Substitutions in a minibinder against ResA

The target was the thiol-disulfide oxidoreductase ResA from Sphingobacterium, possibly a single domain of it. The site comprised its Trp-Cys-Gly-Pro-Cys motif and neighboring loops. All structures and binding effects described here were computed by a predictive model, not measured in a laboratory.

Target sequence: MCRCYLGKGNPVSLSSFKGKFVLVDFWASWCGPCRAENPNVVNAYNQFKAQNFTVIGVSLDKADAREKWLKAVKDDDLPWTQVSDLKGWNTEVAKAYGVNAIPQNFLIDPNGKIVAKDLRGPALQKTLAELL

Starting sequence of the 93-residue binder: GNYENLSNEERQEAYWREWSRKVGEELAKKSKNEDDYARRVKEFYKKMGFDPDAKEQQKIFLRELARVYIEKVGGSDEEVDLLFERLLLLVLQ

Co-folded model of the target and the binder:
């Protein structure tokens, strides 16, 4: 079972990603637009993962949708770390990032600073190419 | 789309509207009539497993699905509203 724990002042435990760029991707199995973007995120992950970059998926699925969440991860071929506290919109990490709607994401630099957000489609690859 | 000058809420609505229109177009293409369309929408909605707390996304989805179908058959805005209400009642059962 994946759990998402927030470090104080650090919405995702960035210490576990020591010196990496991290895309924190807020989604859910029921979020059609999230699912539609997943292939693009997979392409970006594969293109940039060797360049000090990774993705963390934070799911807003609830406990009763845990199996749907895990099936969606498999169906969309999401190879990166997936976490959820299974509390939907009450998810602590979503509140800490101010996430009130999905799809939403944040690009975190190796020092833990948010350097971009809401990266979607071609803008995702462009921003990664510029910053990595 | 051009999202650069939109608030976060406006971007979210646009993402959902655009995706919903694509779904509606695919279902309408396969549908013989409005009853068949409504059945396909209910099946898609159930399979998708919408979070019941995502009520605004649910409404955006169903309204766009109604709009797509009614546009295809040449109907009015009033007919969009009627189909939307039908779809909403159907998925809430």
């Amino acid at each position: 079972m994946c759990r998402c724990y927030l470090g104080k002042g650090n919405p995702v435990s960035l210490s576990s990603f020591k010196g990496k760029f991290v895309l924190v991707d807020f989604w859910a199995s029921w979020c059609g637009p999230c699912r539609a973007e997943n292939p693009n995120v997979v392409n970006a992950y594969n293109q940039f993962k060797a360049q000090n970059f990774t993705v963390i998926g934070v799911s807003l699925d609830k406990a009763d949708a845990r199996e749907k969440w895990l099936k969606a991860v498999k169906d969309d071929d999401l190879p990166w770390t997936q976490v959820s506290d299974l509390k939907g919109w009450n998810t602590e990490v979503a509140k800490a990032y101010g996430v009130n709607a999905i799809p939403q994401n944040f690009l975190i630099d190796p020092n833990g600073k948010i350097v971009a957000k809401d990266l979607r489609g071609p803008a995702l690859q462009k921003t990664l190419a510029e910053l990595l | 789309g051009n999202y650069e000058n939109l608030s976060n809420e406006e971007r979210q609505e646009a993402y959902w509207r655009e995706w919903s229109r694509k779904v509606g177009e695919e279902l309408a293409k396969k549908s013989k009539n409005e009853d068949d369309y409504a059945r396909r929408v209910k099946e898609f909605y159930k399979k998708m497993g919408f979070d019941p707390d995502a009520k605004e996304q649910q409404k955006i989805f169903l309204r766009e699905l109604a709009r797509v179908y009614i546009e295809k058959v040449g109907g009015s805005d009033e007919e969009v509203d009627l189909l939307f209400e039908r779809l909403l009642l159907l998925v809430l059962q």

The binder met the site through its first helix and the loop after its second. Each design was built from and compared with the incumbent, the best design so far. Residues below are the binder's unless assigned to the target.

The first design combined Asn8 to Thr, Tyr15 to Leu, Phe50 to Ile and Ala54 to Asp. Asn8 had hydrogen-bonded to target Gln104, Tyr15 had touched target Pro103, Asp118 and Arg120, and Phe50 and Ala54 had bordered target Trp30. In simulations, the variant was predicted to bind far less favorably. No reliable placement emerged, leaving the cause unresolved.

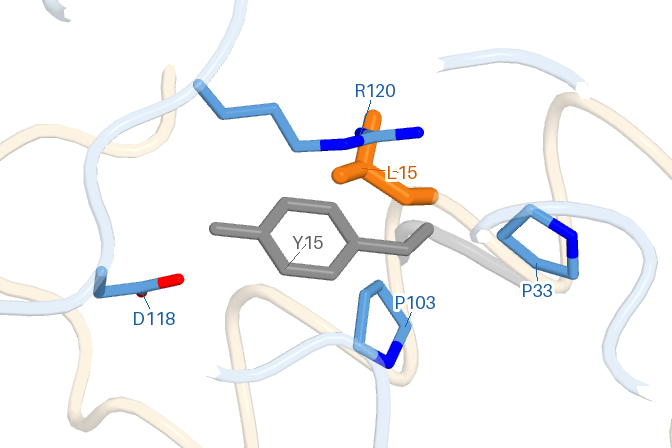
Tyr15 to Leu, overlaid on the incumbent's pose near target Pro103, Asp118 and Arg120, with the old side chain gray, the new orange and the target blue. Dashes in these pictures mark polar contacts in a single prediction; the text goes by what most predictions agree on, which may be fewer bonds.

Arg11 to Tyr was paired with Gln12 to Ser. Arg11 had formed a salt bridge with target Asp118, and Gln12 had hydrogen-bonded to the backbone of target Pro103. The predicted effect was unfavorable. Ser12 bonded to the backbone of target Ile102 instead, but the salt bridge and Tyr15's hydrogen bond to target Asp118 disappeared, probably at a cost.

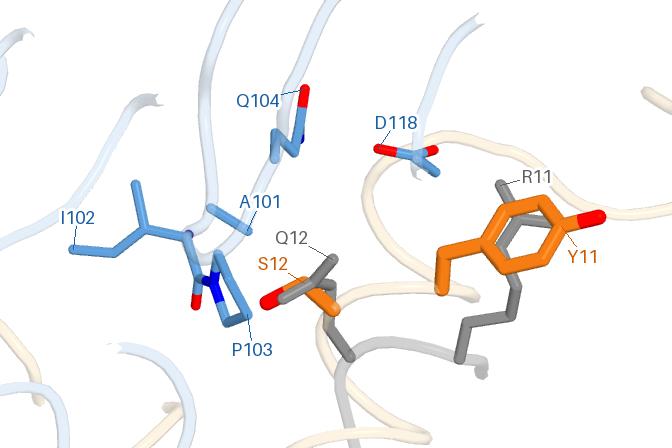
Gln12 to Ser and Arg11 to Tyr near target Ala101, Ile102 and Asp118.

Arg11 to Tyr was next joined by Tyr15 to Arg, replacing both partners of target Asp118. Binding was expected to fall. Arg15 sat close to target Arg120, and repulsion plus the lost Arg11 salt bridge may have outweighed a new bridge from Glu18 to target Arg120.

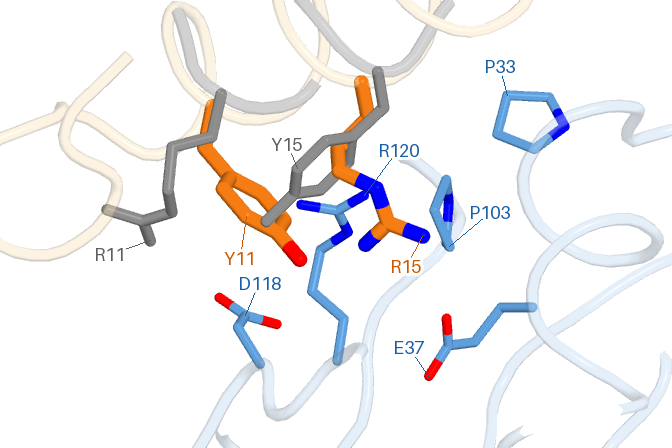
Tyr15 to Arg and Arg11 to Tyr near target Asp118 and Arg120.

Another design combined Arg11 to Tyr, Gln12 to Ser, Tyr15 to Glu and Leu65 to Val. The first three positions had lined target Pro103 and Asp118, while Leu65 had no lasting target contact. Modelling suggested much weaker binding. The complex was too uncertain to show why.

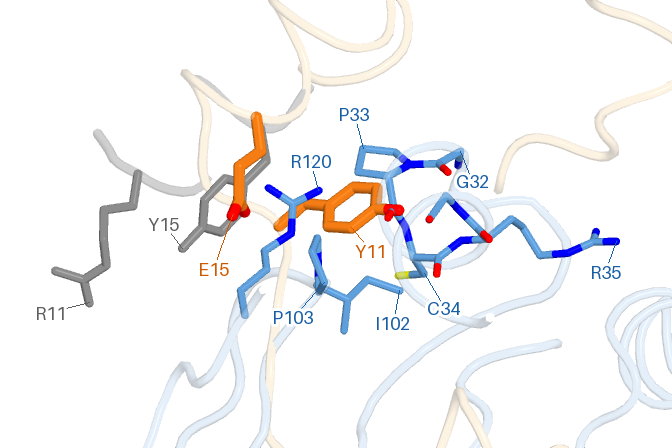
Arg11 to Tyr and Tyr15 to Glu, overlaid on the incumbent's pose near target Pro33, Pro103 and Arg120.

Asn8 to Ser and Met48 to Tyr replaced the partner of target Gln104 and a residue grazing target Trp30. The variant was predicted to bind less favorably than the incumbent. Ser8 held no persistent contact and Tyr48 only brushed the target, so the lost hydrogen bond apparently went uncompensated.

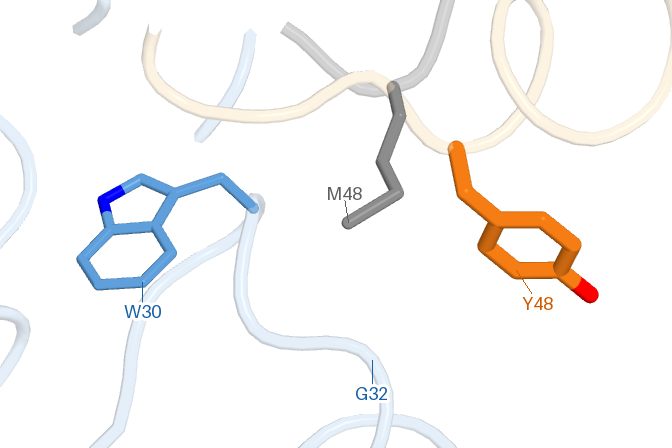
Met48 to Tyr near target Trp30 and Gly32.

Asn8 to Ser, Arg11 to Tyr and Gln12 to Ser were combined with Gln58 to Ile. The first three had bonded to target Gln104, Asp118 and Pro103, respectively, whereas Gln58 had no stable target contact. The predicted effect was favorable, and all four were carried forward in a new incumbent. Ser8 now hydrogen-bonded to target Asp118, Tyr11 rested against that aspartate, and Ser12 bonded to the backbone of target Ile102. Ser8 may have supplied the polar partner that target Asp118 lacked in the second design, although Ile58, off the interface, could also have contributed.

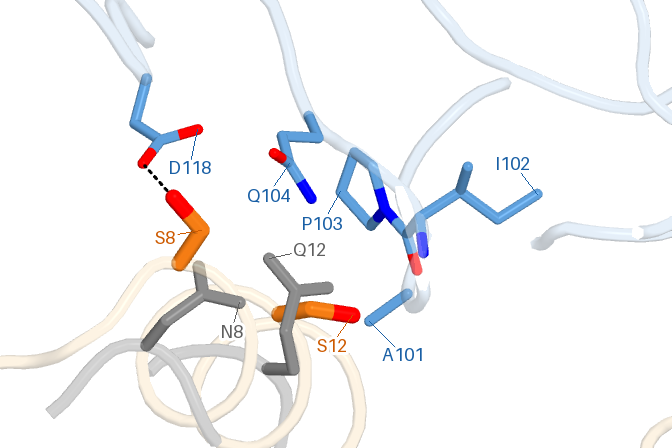
Gln12 to Ser and Asn8 to Ser near target Ile102, Gln104 and Asp118.

Trp19 to His and Ala54 to Ile altered residues lying against target Gly32 and Pro33 and against target Trp30, respectively. Binding was expected to drop sharply. Both kept their partners, so the contacts gave no explanation. Histidine may have covered the proline less well, or isoleucine may have crowded the loop.

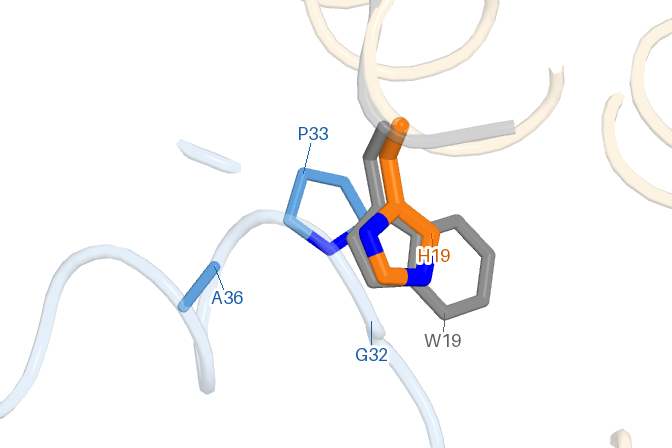
Trp19 to His near target Gly32, Pro33 and Ala36.

Glu9 to Asp accompanied Asp51 to Gly. Glu9 had skimmed target Ala101, while Asp51 had touched target Trp30 and formed a salt bridge with target Lys62. Modelling indicated a large loss of binding. No dependable pose was found, but glycine could not form that bridge and may have loosened the loop.

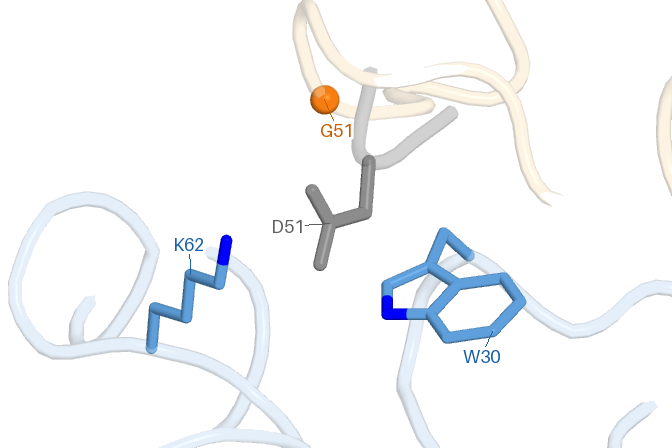
Asp51 to Gly, overlaid on the incumbent's pose near target Trp30 and Lys62.

Ser8 to Pro, Glu9 to Arg, Tyr15 to Phe and Asp51 to Glu altered contacts with target Asp118, Ala101, Pro103 and Lys62, respectively. In simulations, the computed binding was far less favorable. Pro8 lost the hydrogen bond to target Asp118, and Glu51 kept its salt bridge but approached the like-charged target Asp64. Either might have offset the new contacts made by Arg9 and Phe15.

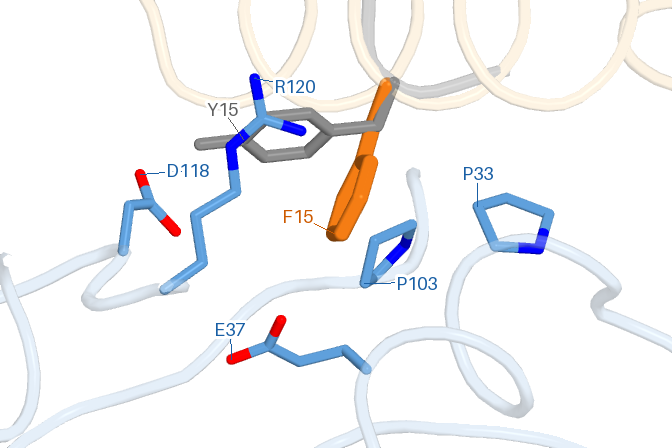
Tyr15 to Phe near target Pro33, Pro103 and Arg120.

Tyr15 to Trp came with Phe50 to Leu, Asp53 to Glu and Gln57 to Lys. Tyr15 had touched target Pro103 and Arg120, Phe50 and Gln57 had flanked target Trp30, and Asp53 had paired with target Lys62. The predicted effect was strongly unfavorable. Glu53 kept the salt bridge, but Trp15 traded target Pro103 for Pro33 and Lys57 left target Trp30, suggesting a poorer fit at both patches.

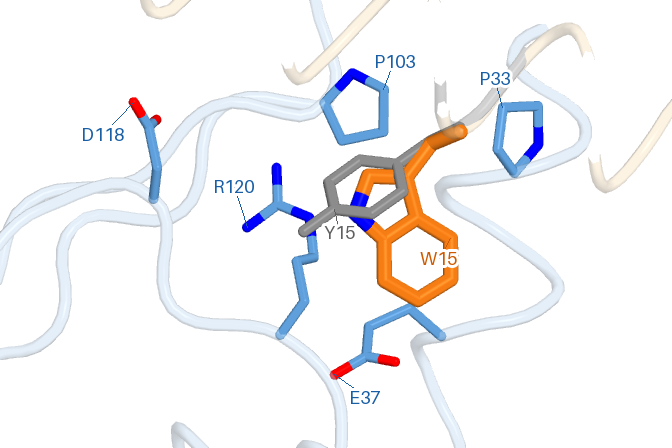
Tyr15 to Trp near target Pro33, Pro103 and Arg120.

Trp19 to Asn was combined with Phe50 to Tyr, Asp51 to Pro and Gln57 to Lys. Trp19 had covered target Gly32 and Pro33, and the others had adjoined target Trp30. Binding was expected to fall steeply. The model could not place the binder with confidence, plausibly because both an aromatic surface and Asp51's charge were gone.

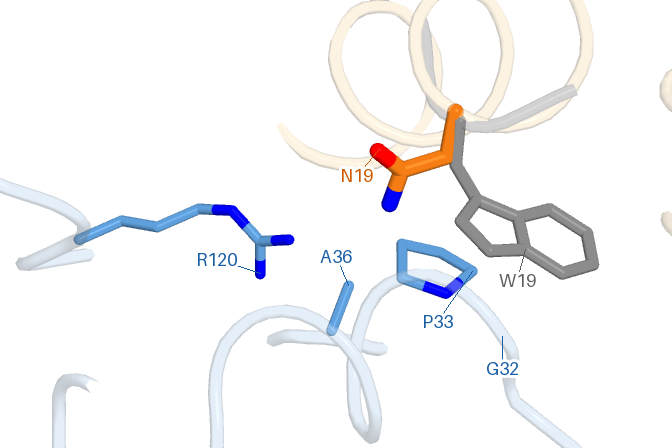
Trp19 to Asn, overlaid on the incumbent's pose near target Gly32 and Pro33.

Gly49 to His, Phe50 to Tyr, Asp51 to Ser and Ala54 to Val changed the loop beside target Trp30, Lys62 and Lys68. Modelling pointed to much weaker binding. The pose was unreliable, though lost charge and added bulk were possible causes.

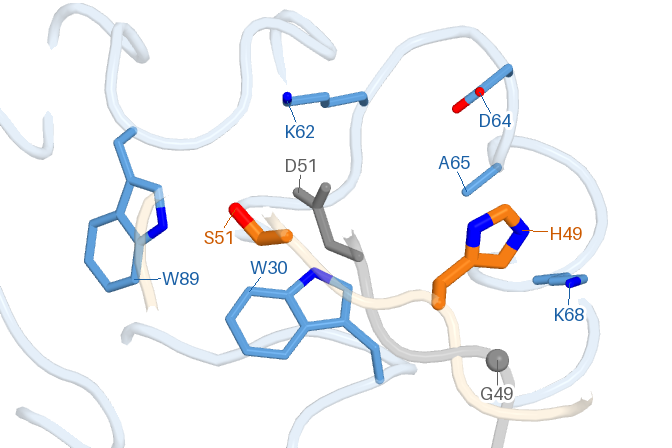
Asp51 to Ser and Gly49 to His near target Trp30, Lys62 and Lys68.

Tyr15 to Ala was paired with Leu92 to Asn. Tyr15 had lain against target Pro103 and Arg120, while Leu92 had made no regular target contact. The variant was predicted to bind more favorably and became the incumbent, retaining both substitutions. Ala15 still touched target Pro103, and Tyr11 now reached target Arg120. Removing the ring may have let the helix settle closer, but the role of Asn92, still off the interface, was not separated.

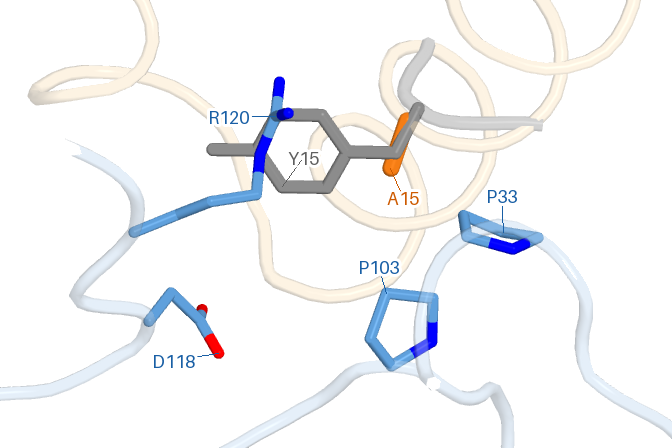
Tyr15 to Ala near target Pro103 and Arg120.

Phe50 to His and Asp51 to Arg replaced a marginal neighbor of target Trp30 and a partner of target Lys62. The predicted effect was unfavorable. Arg51 formed a salt bridge with target Asp64, which probably compensated only partly as both Asp51's and Asp53's bridges to target Lys62 were lost.

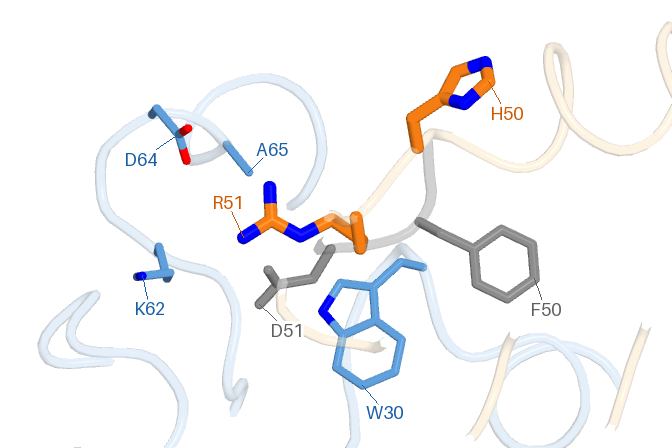
Asp51 to Arg and Phe50 to His near target Trp30, Lys62 and Asp64.

Tyr11 to Thr was combined with Glu18 to Ser, Met48 to Ser and Phe50 to Tyr. Tyr11 had spanned target Pro103, Asp118 and Arg120, Glu18 had paired with that arginine, and the others had grazed target Trp30. Binding was expected to decline. Thr11 reached only target Asp118 and Ser18 lost the salt bridge, so reduced coverage of target Arg120 was a likely cause.

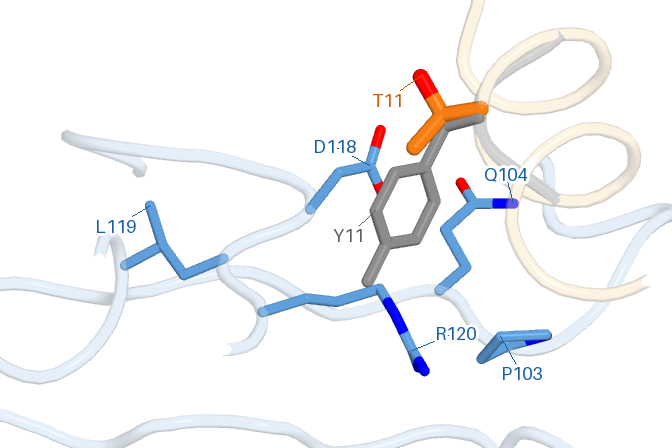
Tyr11 to Thr near target Pro103, Asp118 and Arg120.

Lys47 to Glu accompanied Met48 to Tyr. Lys47 had no sustained target contact, and Met48 had lightly touched target Trp30 and Gly32. Modelling suggested weaker binding. Tyr48 pressed against both and hydrogen-bonded to the backbone of target Gly32, so the contacts did not account for the loss.

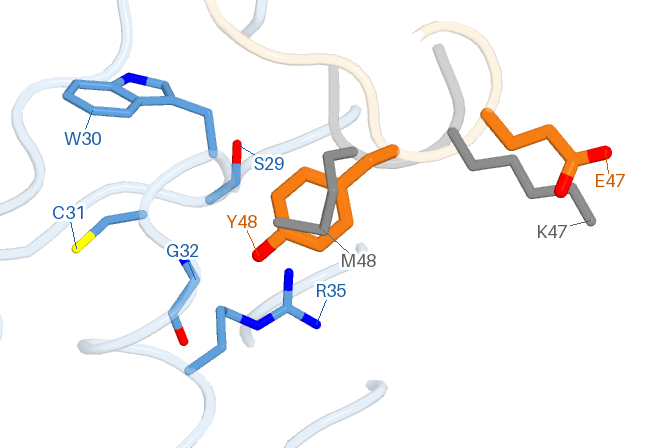
Met48 to Tyr and Lys47 to Glu near target Trp30 and Gly32.

The best design overall carried Asn8 to Ser, Arg11 to Tyr, Gln12 to Ser, Tyr15 to Ala, Gln58 to Ile and Leu92 to Asn. It was predicted to bind better than the starting design, with a confidently modelled interface.

Final sequence: GNYENLSSEEYSEAAWREWSRKVGEELAKKSKNEDDYARRVKEFYKKMGFDPDAKEQIKIFLRELARVYIEKVGGSDEEVDLLFERLLLLVNQ

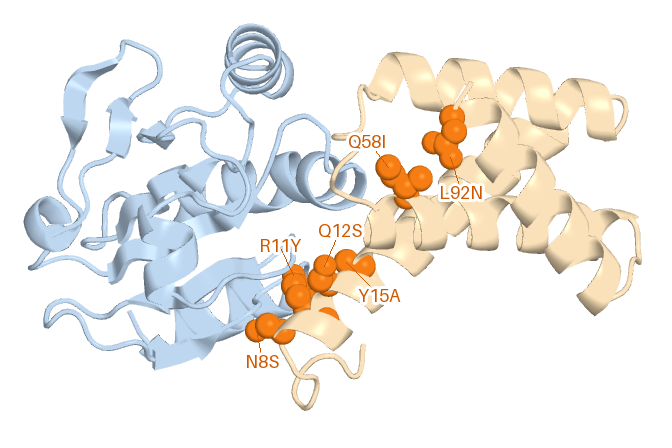
The final complex, with the target pale blue, the binder pale orange and the substituted side chains as orange spheres.

Although no substitution was tested alone, the predictions favored small residues along the first helix: serine at 8 for target Gln104 and Asp118, serine at 12 for the backbone of target Ile102, and alanine at 15 against target Pro103. Tyr3, Tyr11 and an acidic Glu18 surrounded target Arg120. Trp16, never varied, and Trp19 laid large aromatic faces over the target's cysteine motif. In the loop, the predictions favored aspartates at 51 and 53 for target Lys62 and a compact Ala54 beside target Trp30. They disfavored designs that replaced Asp51, shrank Trp19, enlarged or charged Ala54, put tyrosine at 48, or exchanged Tyr15 for another large or charged residue.